Designing a nanobody against an endonuclease-like protein

The target was an endonuclease-like protein from Cystobacterineae.

Target sequence: MLSNEVVEAVYDKCDGKCRYCGKKLSFSNYGLYGARGSWQIDYSRSRMNGGTNHMNNLFPACIPCNQEKGGRNGKSYIQARRAQNQHVPTPEKPCLWEWLFG

Starting nanobody, numbered sequentially along the chain: QVQLQESGGGLVQAGGSLRLSCAASGSISSVRAFGWYRQAPGKQRELLASIIRSVPMEYADSVKDRFTISRDNAKNTVYLQINSLKPEDTAVYYCNSYRYSSGGTLEEYWGQGTQVTVSS

The predicted pose of the binder on its target:
């Protein structure tokens, strides 16, 4: 189980926004399905596929994006979103990770 | 404005250790993350480690087994413990801080650097 400190850091990792759509997340609604701004910690590489609890694999995602992504890795999901919305830009630099390691 | 002051560098023999410190002051409540970098003469500045709150984010492959980033929650100070030092670790070591602007753009602030020299 992830500590509160890790949950707080993951939330801050993308400035309190969904990694995938950029929607603002409500910190207190972590894991609260149906709540406004509800969100989960997304494992970019799923645990089934060998993903870890290391910060480089953890991202904040709104529940709709996390459900749509399913078991895909995060980069594959980003690529799929771009292919579906060819003329809609991705959120500009939504995450500190992508800014630093891009 | 964020001001950063590095300390803890110096001359050390190969195999030795140093603990670098980065003290932050100023408008630090909006700072989300810190990083440690180094730059050797004639080389590009290299990101070594980064930290969000007190949780390390990532380490460069070249240092991940030897360097540890940490932050003291009671002080606005970030540390880099650098162990098993090699002559190729000789460089100026810089800390920086990151915050998101109101427009969602990352802003970086840099310290002056601290010299680490590793003799063989």
């Amino acid at each position: 189980m992830l500590s509160n400190e890790v949950v707080e850091a993951v939330y801050d990792k993308c400035d309190g926004k969904c990694r995938y759509c950029g929607k603002k997340l409500s910190f207190s609604n972590y894991g609260l399905y149906g709540a406004r701004g509800s969100w989960q910690i997304d494992y970019s590489r799923s645990r089934m596929n060998g993903g870890t609890n290391h910060m480089n694999n953890l991202f904040p995602a709104c529940i709709p994006c996390n459900q749509e992504k399913g078991g895909r890795n995060g980069k594959s999901y980003i690529q799929a979103r771009r292919a579906q919305n060819q003329h809609v830009p991705t959120p500009e630099k939504p995450c500190l990770w992508e800014w630093l390691f891009g | 404005q964020v001001q950063l002051q590095e300390s803890g560098g110096g001359l050390v023999q190969a195999g030795g250790s140093l603990r670098l410190s980065c003290a932050a002051s100023g408008s630090i409540s909006s700072v989300r993350a810190f990083g440690w970098y180094r730059q050797a003469p004639g080389k590009q500045r290299e990101l070594l480690a980064s930290i969000i709150r007190s949780v390390p984010m990532e380490y460069a492959d070249s240092v991940k087994d030897r360097f540890t980033i940490s932050r003291d929650n009671a002080k606005n100070t970030v540390y880099l413990q650098i162990n098993s030092l090699k002559p190729e670790d000789t460089a100026v070591y810089y800390c920086n801080s990151y915050r998101y602007s109101s427009g969602g753009t990352l802003e970086e602030y840099w310290g002056q650097g601290t010299q680490v020299t590793v003799s063989s």

All structures, and the effects of every substitution, were inferred from computer predictions rather than measured.

Candidate 1 carried L106→F in the nanobody's CDR3 and was predicted to leave the stability of the complex about the same. Leucine had rested against the target's L96 and W99. Phenylalanine kept both and reached C95, while the binder's V55 lost touch with target V6. The hydrophobic patch apparently had room for a ring but did not reward it, and the starting design remained the parent.

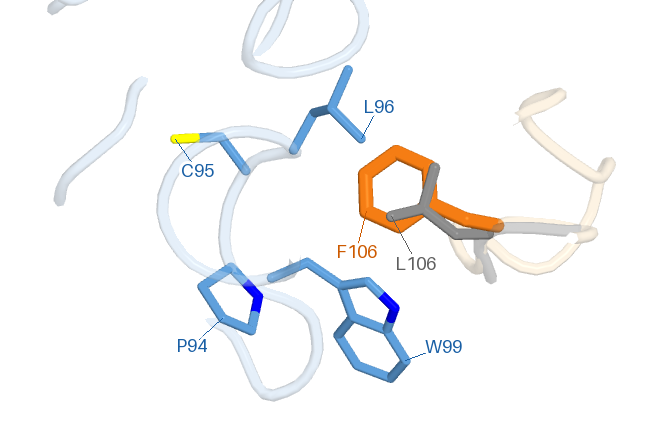
L106→F beside target C95, L96 and W99, with the old side chain in gray, the new one in orange and target residues in blue. Throughout, dashed lines are the polar contacts of just the one model drawn; the text counts only contacts that most of the models share.

Candidate 2 combined S50→Y and V55→I in CDR2 with Y100→E in CDR3, and was predicted to destabilize the complex. In the parent, S50 had no stable contact, V55 nestled among target E5, V6, A9 and M55, and Y100 hydrogen-bonded to the backbone of target K13 and L96 while lying against D15. Glutamate could have been repelled by that aspartate, but the candidate had no reliable pose, and no single substitution could be blamed.

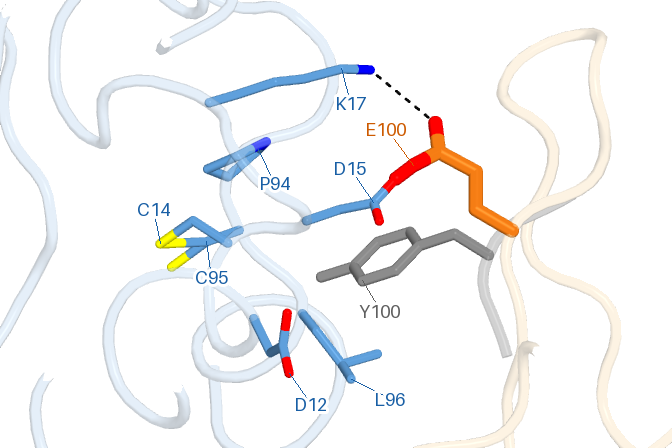
Y100→E near target D12, D15, K17 and L96.

N96→K, at the base of CDR3, made candidate 3, with no appreciable change in predicted stability. Neither asparagine nor lysine held a steady contact with the target, so the new charge probably mattered little in this pose. Nearby, the binder's I52 traded target L96 for D12, and Y100 lost its backbone hydrogen bonds. The parent was kept.

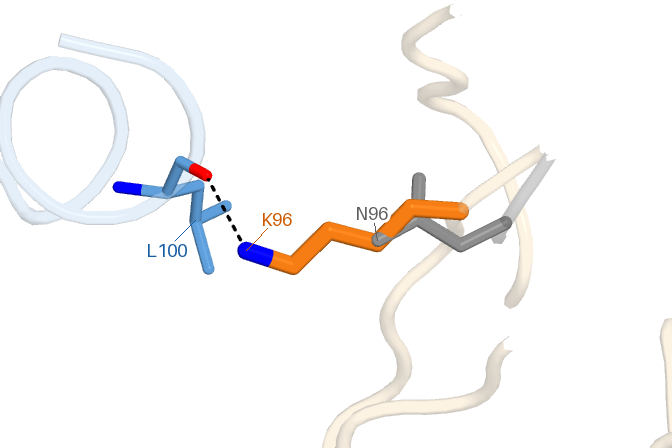
N96→K with target L100.

Candidate 4 brought together I52→P and E58→V in CDR2 and Y98→S in CDR3, a set predicted to destabilize the complex greatly. I52 had touched target A9, K13 and L96; E58 had hydrogen-bonded to N56 and lain against W97 and F101; Y98 had covered L96 and L100. Proline restricts the backbone, valine cannot form a side-chain hydrogen bond, and serine offers little nonpolar surface. Any of these might have mattered, since the model could not place the binder with confidence.

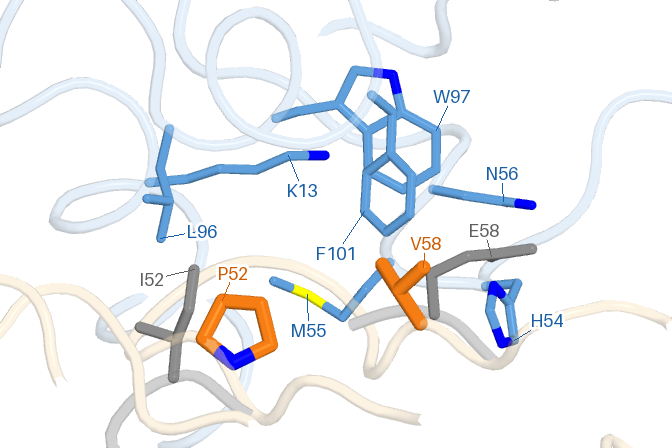
I52→P and E58→V laid onto the parent's pose, near target K13, N56, L96, W97 and F101.

For candidate 5, R53→F in CDR2 with Y98→I and G104→N in CDR3, the prediction was a large destabilization. R53 had formed a salt bridge with target D12 and leaned on E8, an acidic surface whose charge phenylalanine cannot complement. The Y98 ring also left target L96 and L100, whereas G104 had only grazed K93. No dependable pose emerged, and the three effects could not be separated.

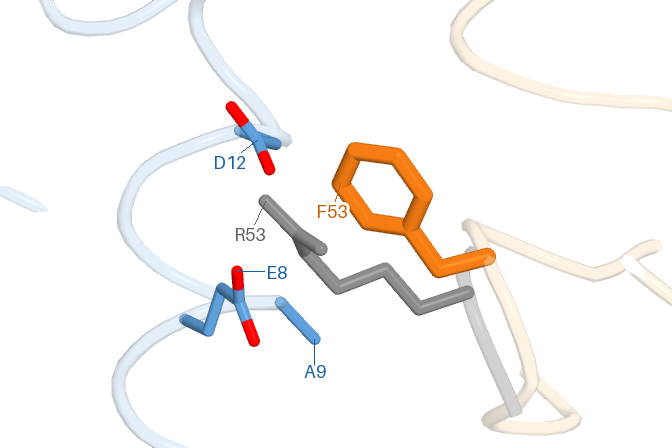
R53→F beside target E8, A9 and D12.

Candidate 6 carried R53→K alone and was predicted to destabilize the complex. Lysine preserved the positive charge, yet the pose became uncertain. Arginine is longer, and its flat guanidinium group can donate several hydrogen bonds to a carboxylate. The target's E8 and D12 therefore seemed to need that reach and geometry as well as the charge.

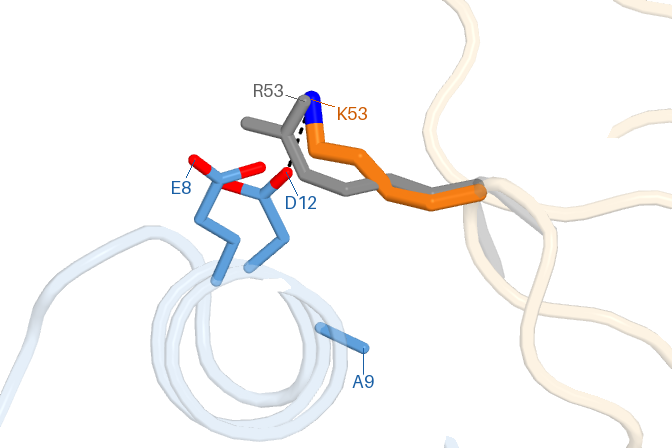
R53→K beside target E8, A9 and D12.

With L106→H, candidate 7 was predicted neither to stabilize nor to destabilize the complex noticeably. The more polar histidine gave up leucine's contacts with target L96 and W99. Elsewhere the binder's M57 gained target K13 and I52 lost L96. Since phenylalanine had also been neutral here, position 106 appeared to contribute little in this pose, and the starting design stayed the parent.

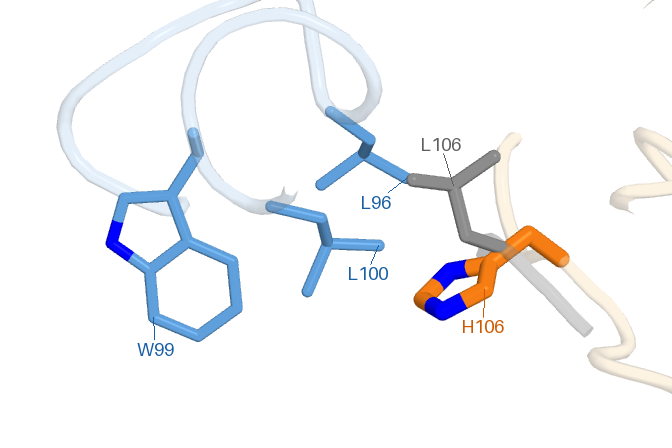
L106→H near target L96, W99 and L100.

Candidate 8, E58→N in CDR2, was predicted to stabilize the complex. Glutamate had hydrogen-bonded to target N56 and pressed against W97 and F101, whereas asparagine only brushed N56 and G102. The binder shifted: its A33 settled onto target W97 and F101 and its S50 onto F101, while R32 left D12 and I52 left A9 and L96. Removing a charge from beside the aromatic rings plausibly let them sit against small, uncharged residues, which outweighed the lost hydrogen bond. This candidate became the parent.

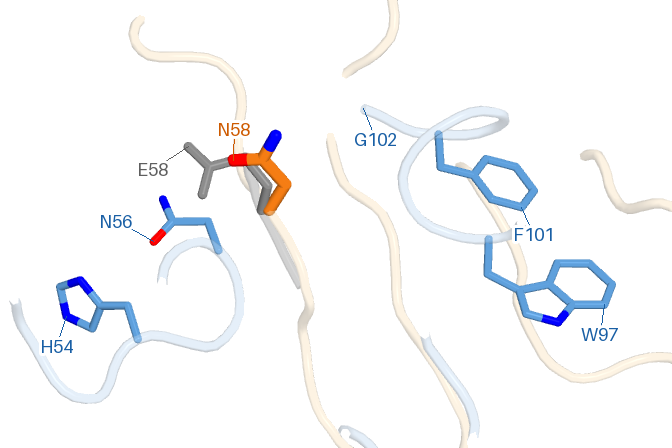
E58→N near target N56, W97, F101 and G102.

Y98→A, in candidate 9, was predicted to destabilize the complex. In the shifted pose, this CDR3 tyrosine lay across target W97, L100 and F101, but alanine made only glancing contact with L96 and L100. The binder's A33 also lost F101, and R53 lost its packing against D12. Although I52 and Y100 picked up contacts, a methyl group apparently could not replace the ring on this hydrophobic surface.

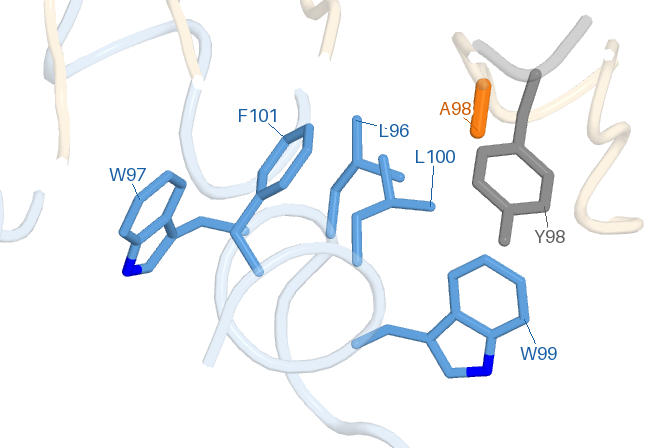
Y98→A facing target L96, W97, L100 and F101.

Candidate 10 joined F34→L and G35→Y, both in CDR1, to R53→Y, and was predicted to destabilize the complex severely. F34 and G35 had been at the fringe of target F101, where a tyrosine in place of glycine might cause crowding. R53 had been forming salt bridges with both E8 and D12 of the target, which tyrosine cannot do. The result fitted a need for arginine, but with three changes and no trustworthy pose, the cause stayed open.

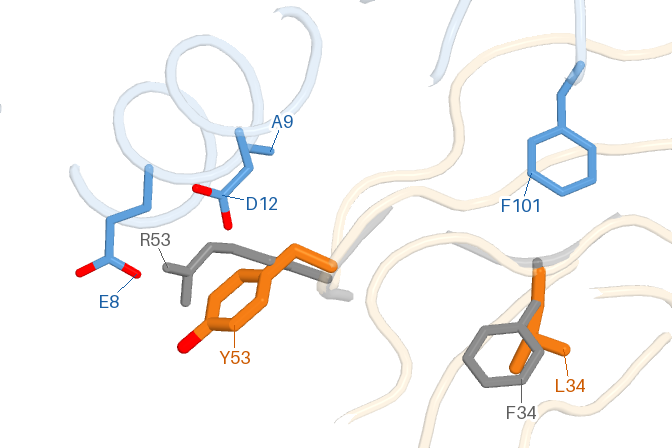
R53→Y and F34→L laid onto the parent's pose, with target E8, A9, D12 and F101.

Candidate 11 introduced Y100→M in CDR3 and was predicted to stabilize the complex. By now the tyrosine no longer had its original hydrogen bonds and simply rested on target L96, which methionine touched only lightly. A flexible nonpolar chain may have been easier to accommodate than a rigid ring, but the contacts did not explain the gain. M100 was carried forward in the new parent.

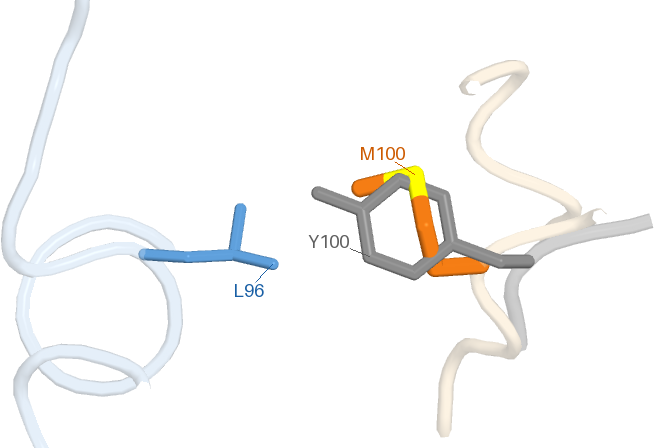
Y100→M beside target L96.

Candidate 12 contained F34→Y, N96→K and L106→P, which together were predicted to destabilize the complex strongly. Position 34 stayed at the edge of target F101, and proline kept leucine's contacts with L96 and L100 while adding W99. The binder's N96 had been packed against target F101; lysine instead hydrogen-bonded to the backbone of L100. Meanwhile the binder's R32 lost W97, and A33 lost both W97 and F101. The looser hold of CDR1 on those rings offered a possible explanation, without showing which substitution caused it.

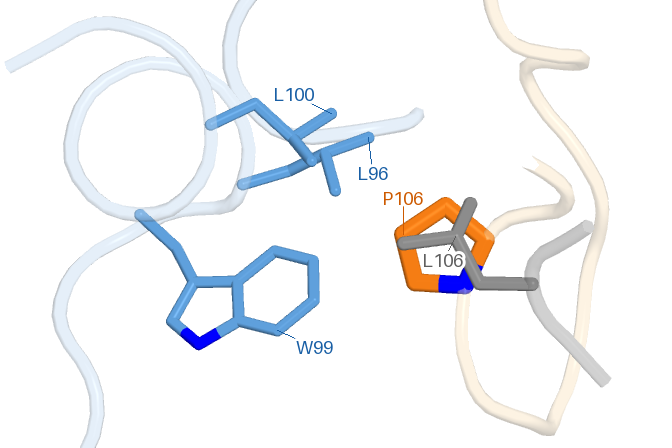
L106→P with target L96, W99 and L100, the old binder laid onto the new pose.

Candidate 13 applied N96→K by itself, and a large destabilization was predicted. Lysine abandoned asparagine's contact with target F101 and scarcely reached L100. The binder's R32 lost target W97, and S50 lost a hydrogen bond to the F101 backbone. This substitution was thus sufficient for a loss like that of candidate 12. It had been harmless in candidate 3, probably because position 96 was then clear of the target; now it put a long, charged chain beside a hydrophobic surface.

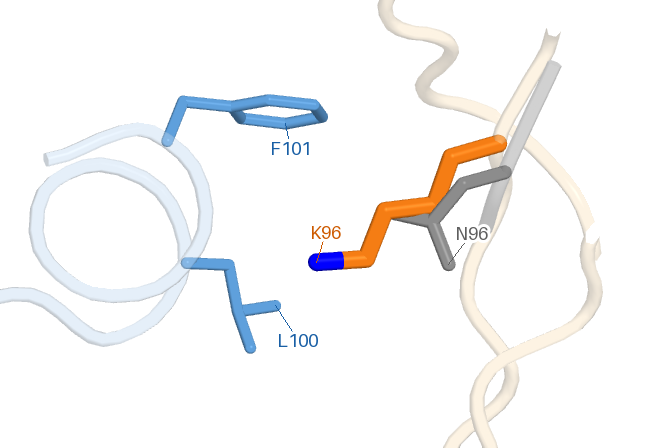
N96→K near target L100 and F101.

Candidate 14 combined F34→Y with S97→T and L106→P in CDR3, and was predicted to stabilize the complex. Y34 and T97 only skimmed target F101, much as the old residues had, and P106 retained L100 but not L96. The new packing lay elsewhere: the binder's M100 met target L96 and W97, and M57 reached E98, although N96 lost its contact with F101 and S50 its hydrogen bond. Proline and the branched threonine may have steadied CDR3, but no substitution could be credited individually. All three entered the parent.

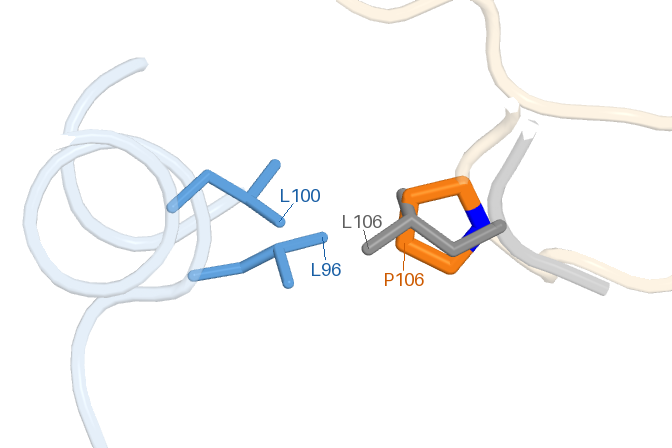
L106→P beside target L96 and L100.

Candidate 15 carried I28→V and Y34→F in CDR1 along with M100→Y, and was predicted to destabilize the complex markedly. Position 28 had no lasting target contact with either residue, position 34 remained marginal to F101, and tyrosine at 100 touched L96 and W97 just as methionine had. Only the contact between the binder's M57 and target E98 disappeared. The loss agreed with the earlier preference for M100, but the contacts did not account for its size, and the other substitutions may have contributed.

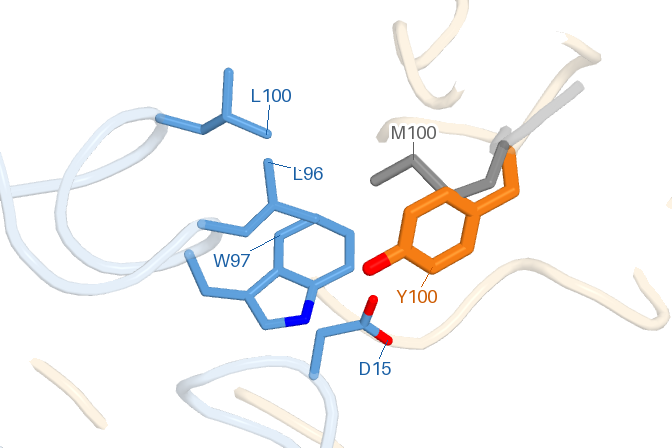
M100→Y near target D15, L96, W97 and L100.

In candidate 16, Y98→L was predicted to destabilize the complex substantially. Tyrosine had spanned target W97, L100 and F101 and hydrogen-bonded to the L100 backbone; leucine kept only the packing on L100. The binder's P106 also lost L100, and M57 exchanged E98 for M55. Hydrophobicity alone seemed insufficient at a site that used both a broad ring and its hydroxyl.

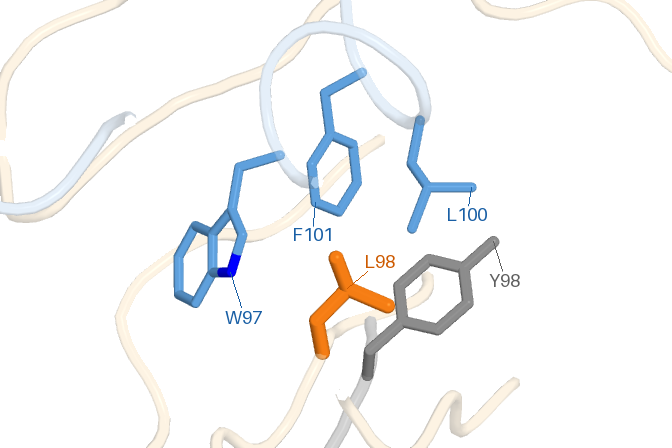
Y98→L facing target W97, L100 and F101.

V31→Y in CDR1, M57→L in CDR2 and Y98→L made up candidate 17, which was predicted to destabilize the complex greatly. Y31 lost valine's slight contact with target W97. L57 kept K13 and F101 and swapped E98 for M55 and W97, while L98 lay on L96 and L100 without the hydrogen bond. The pose moved, drawing the binder's R32 and A33 off target W97, and A33 off F101. Because Y98→L had caused a large loss alone, the other two substitutions could not be judged, except that they did not rescue it.

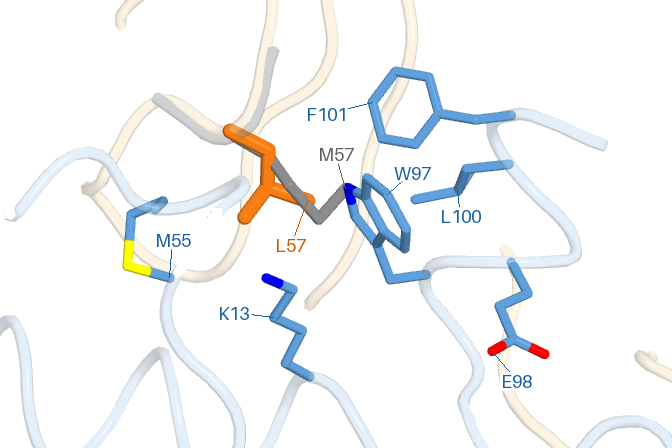
M57→L among target K13, M55, W97, E98 and F101.

Candidate 18 carried Y98→S, and the model predicted that it would destabilize the complex severely. Serine still touched target L100 but lost W97, F101 and the backbone hydrogen bond, presumably because its hydroxyl sat on too short a side chain. The binder's R32 left W97, and M57 slid from E98 and F101 toward M55 and W97. Alanine, leucine and serine had each fallen short of tyrosine, and the parent was retained.

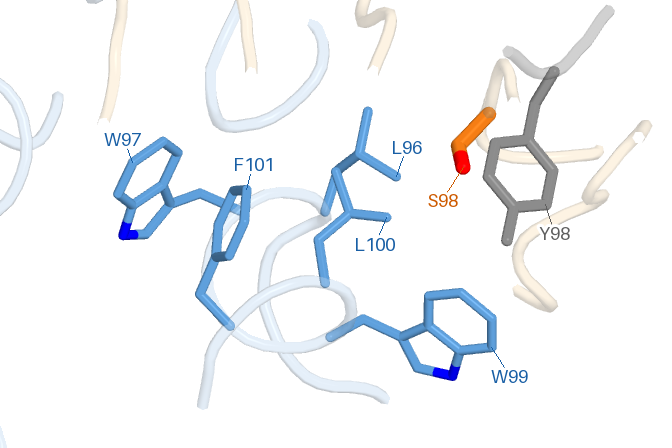
Y98→S facing target L96, W97, L100 and F101.

The best design overall was candidate 14, which carried F34→Y, E58→N, S97→T, Y100→M and L106→P. Its interface was modelled with confidence, and it was predicted to form a far more stable complex than the starting nanobody.

Final sequence: QVQLQESGGGLVQAGGSLRLSCAASGSISSVRAYGWYRQAPGKQRELLASIIRSVPMNYADSVKDRFTISRDNAKNTVYLQINSLKPEDTAVYYCNTYRMSSGGTPEEYWGQGTQVTVSS

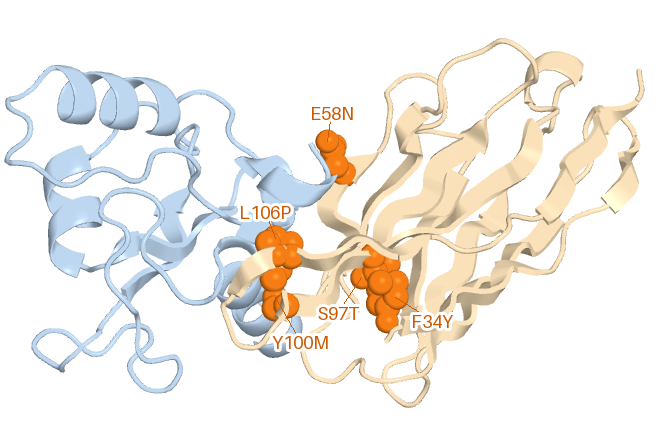
The whole final complex, with the target in pale blue, the binder in pale orange and the side chains that differ from the start as orange spheres.

The predictions favored a binder that covered two neighboring helical surfaces of the target. On the hydrophobic one, formed by L96, W97, L100 and F101, they favored tyrosine at binder position 98, supplying both a broad ring and a hydrogen bond to the backbone. Around it, the small A33 and S50 lay against the target's aromatic side chains, M57 and P106 added packing, and flexible methionine was preferred to tyrosine at 100. On the other surface, the acidic E8 and D12 called for arginine at binder position 53, with R32 also pairing with D12 and the nonpolar I52 and V55 resting along the same helix.

The predictions argued against replacing R53, even with lysine, and against smaller, nonaromatic residues at 98. They also disfavored charge next to target W97 and F101: neutral asparagine did better than glutamate at binder position 58, and better than lysine at 96 once the pose had brought that position against the target. Y34, T97 and P106 were favored only as a group.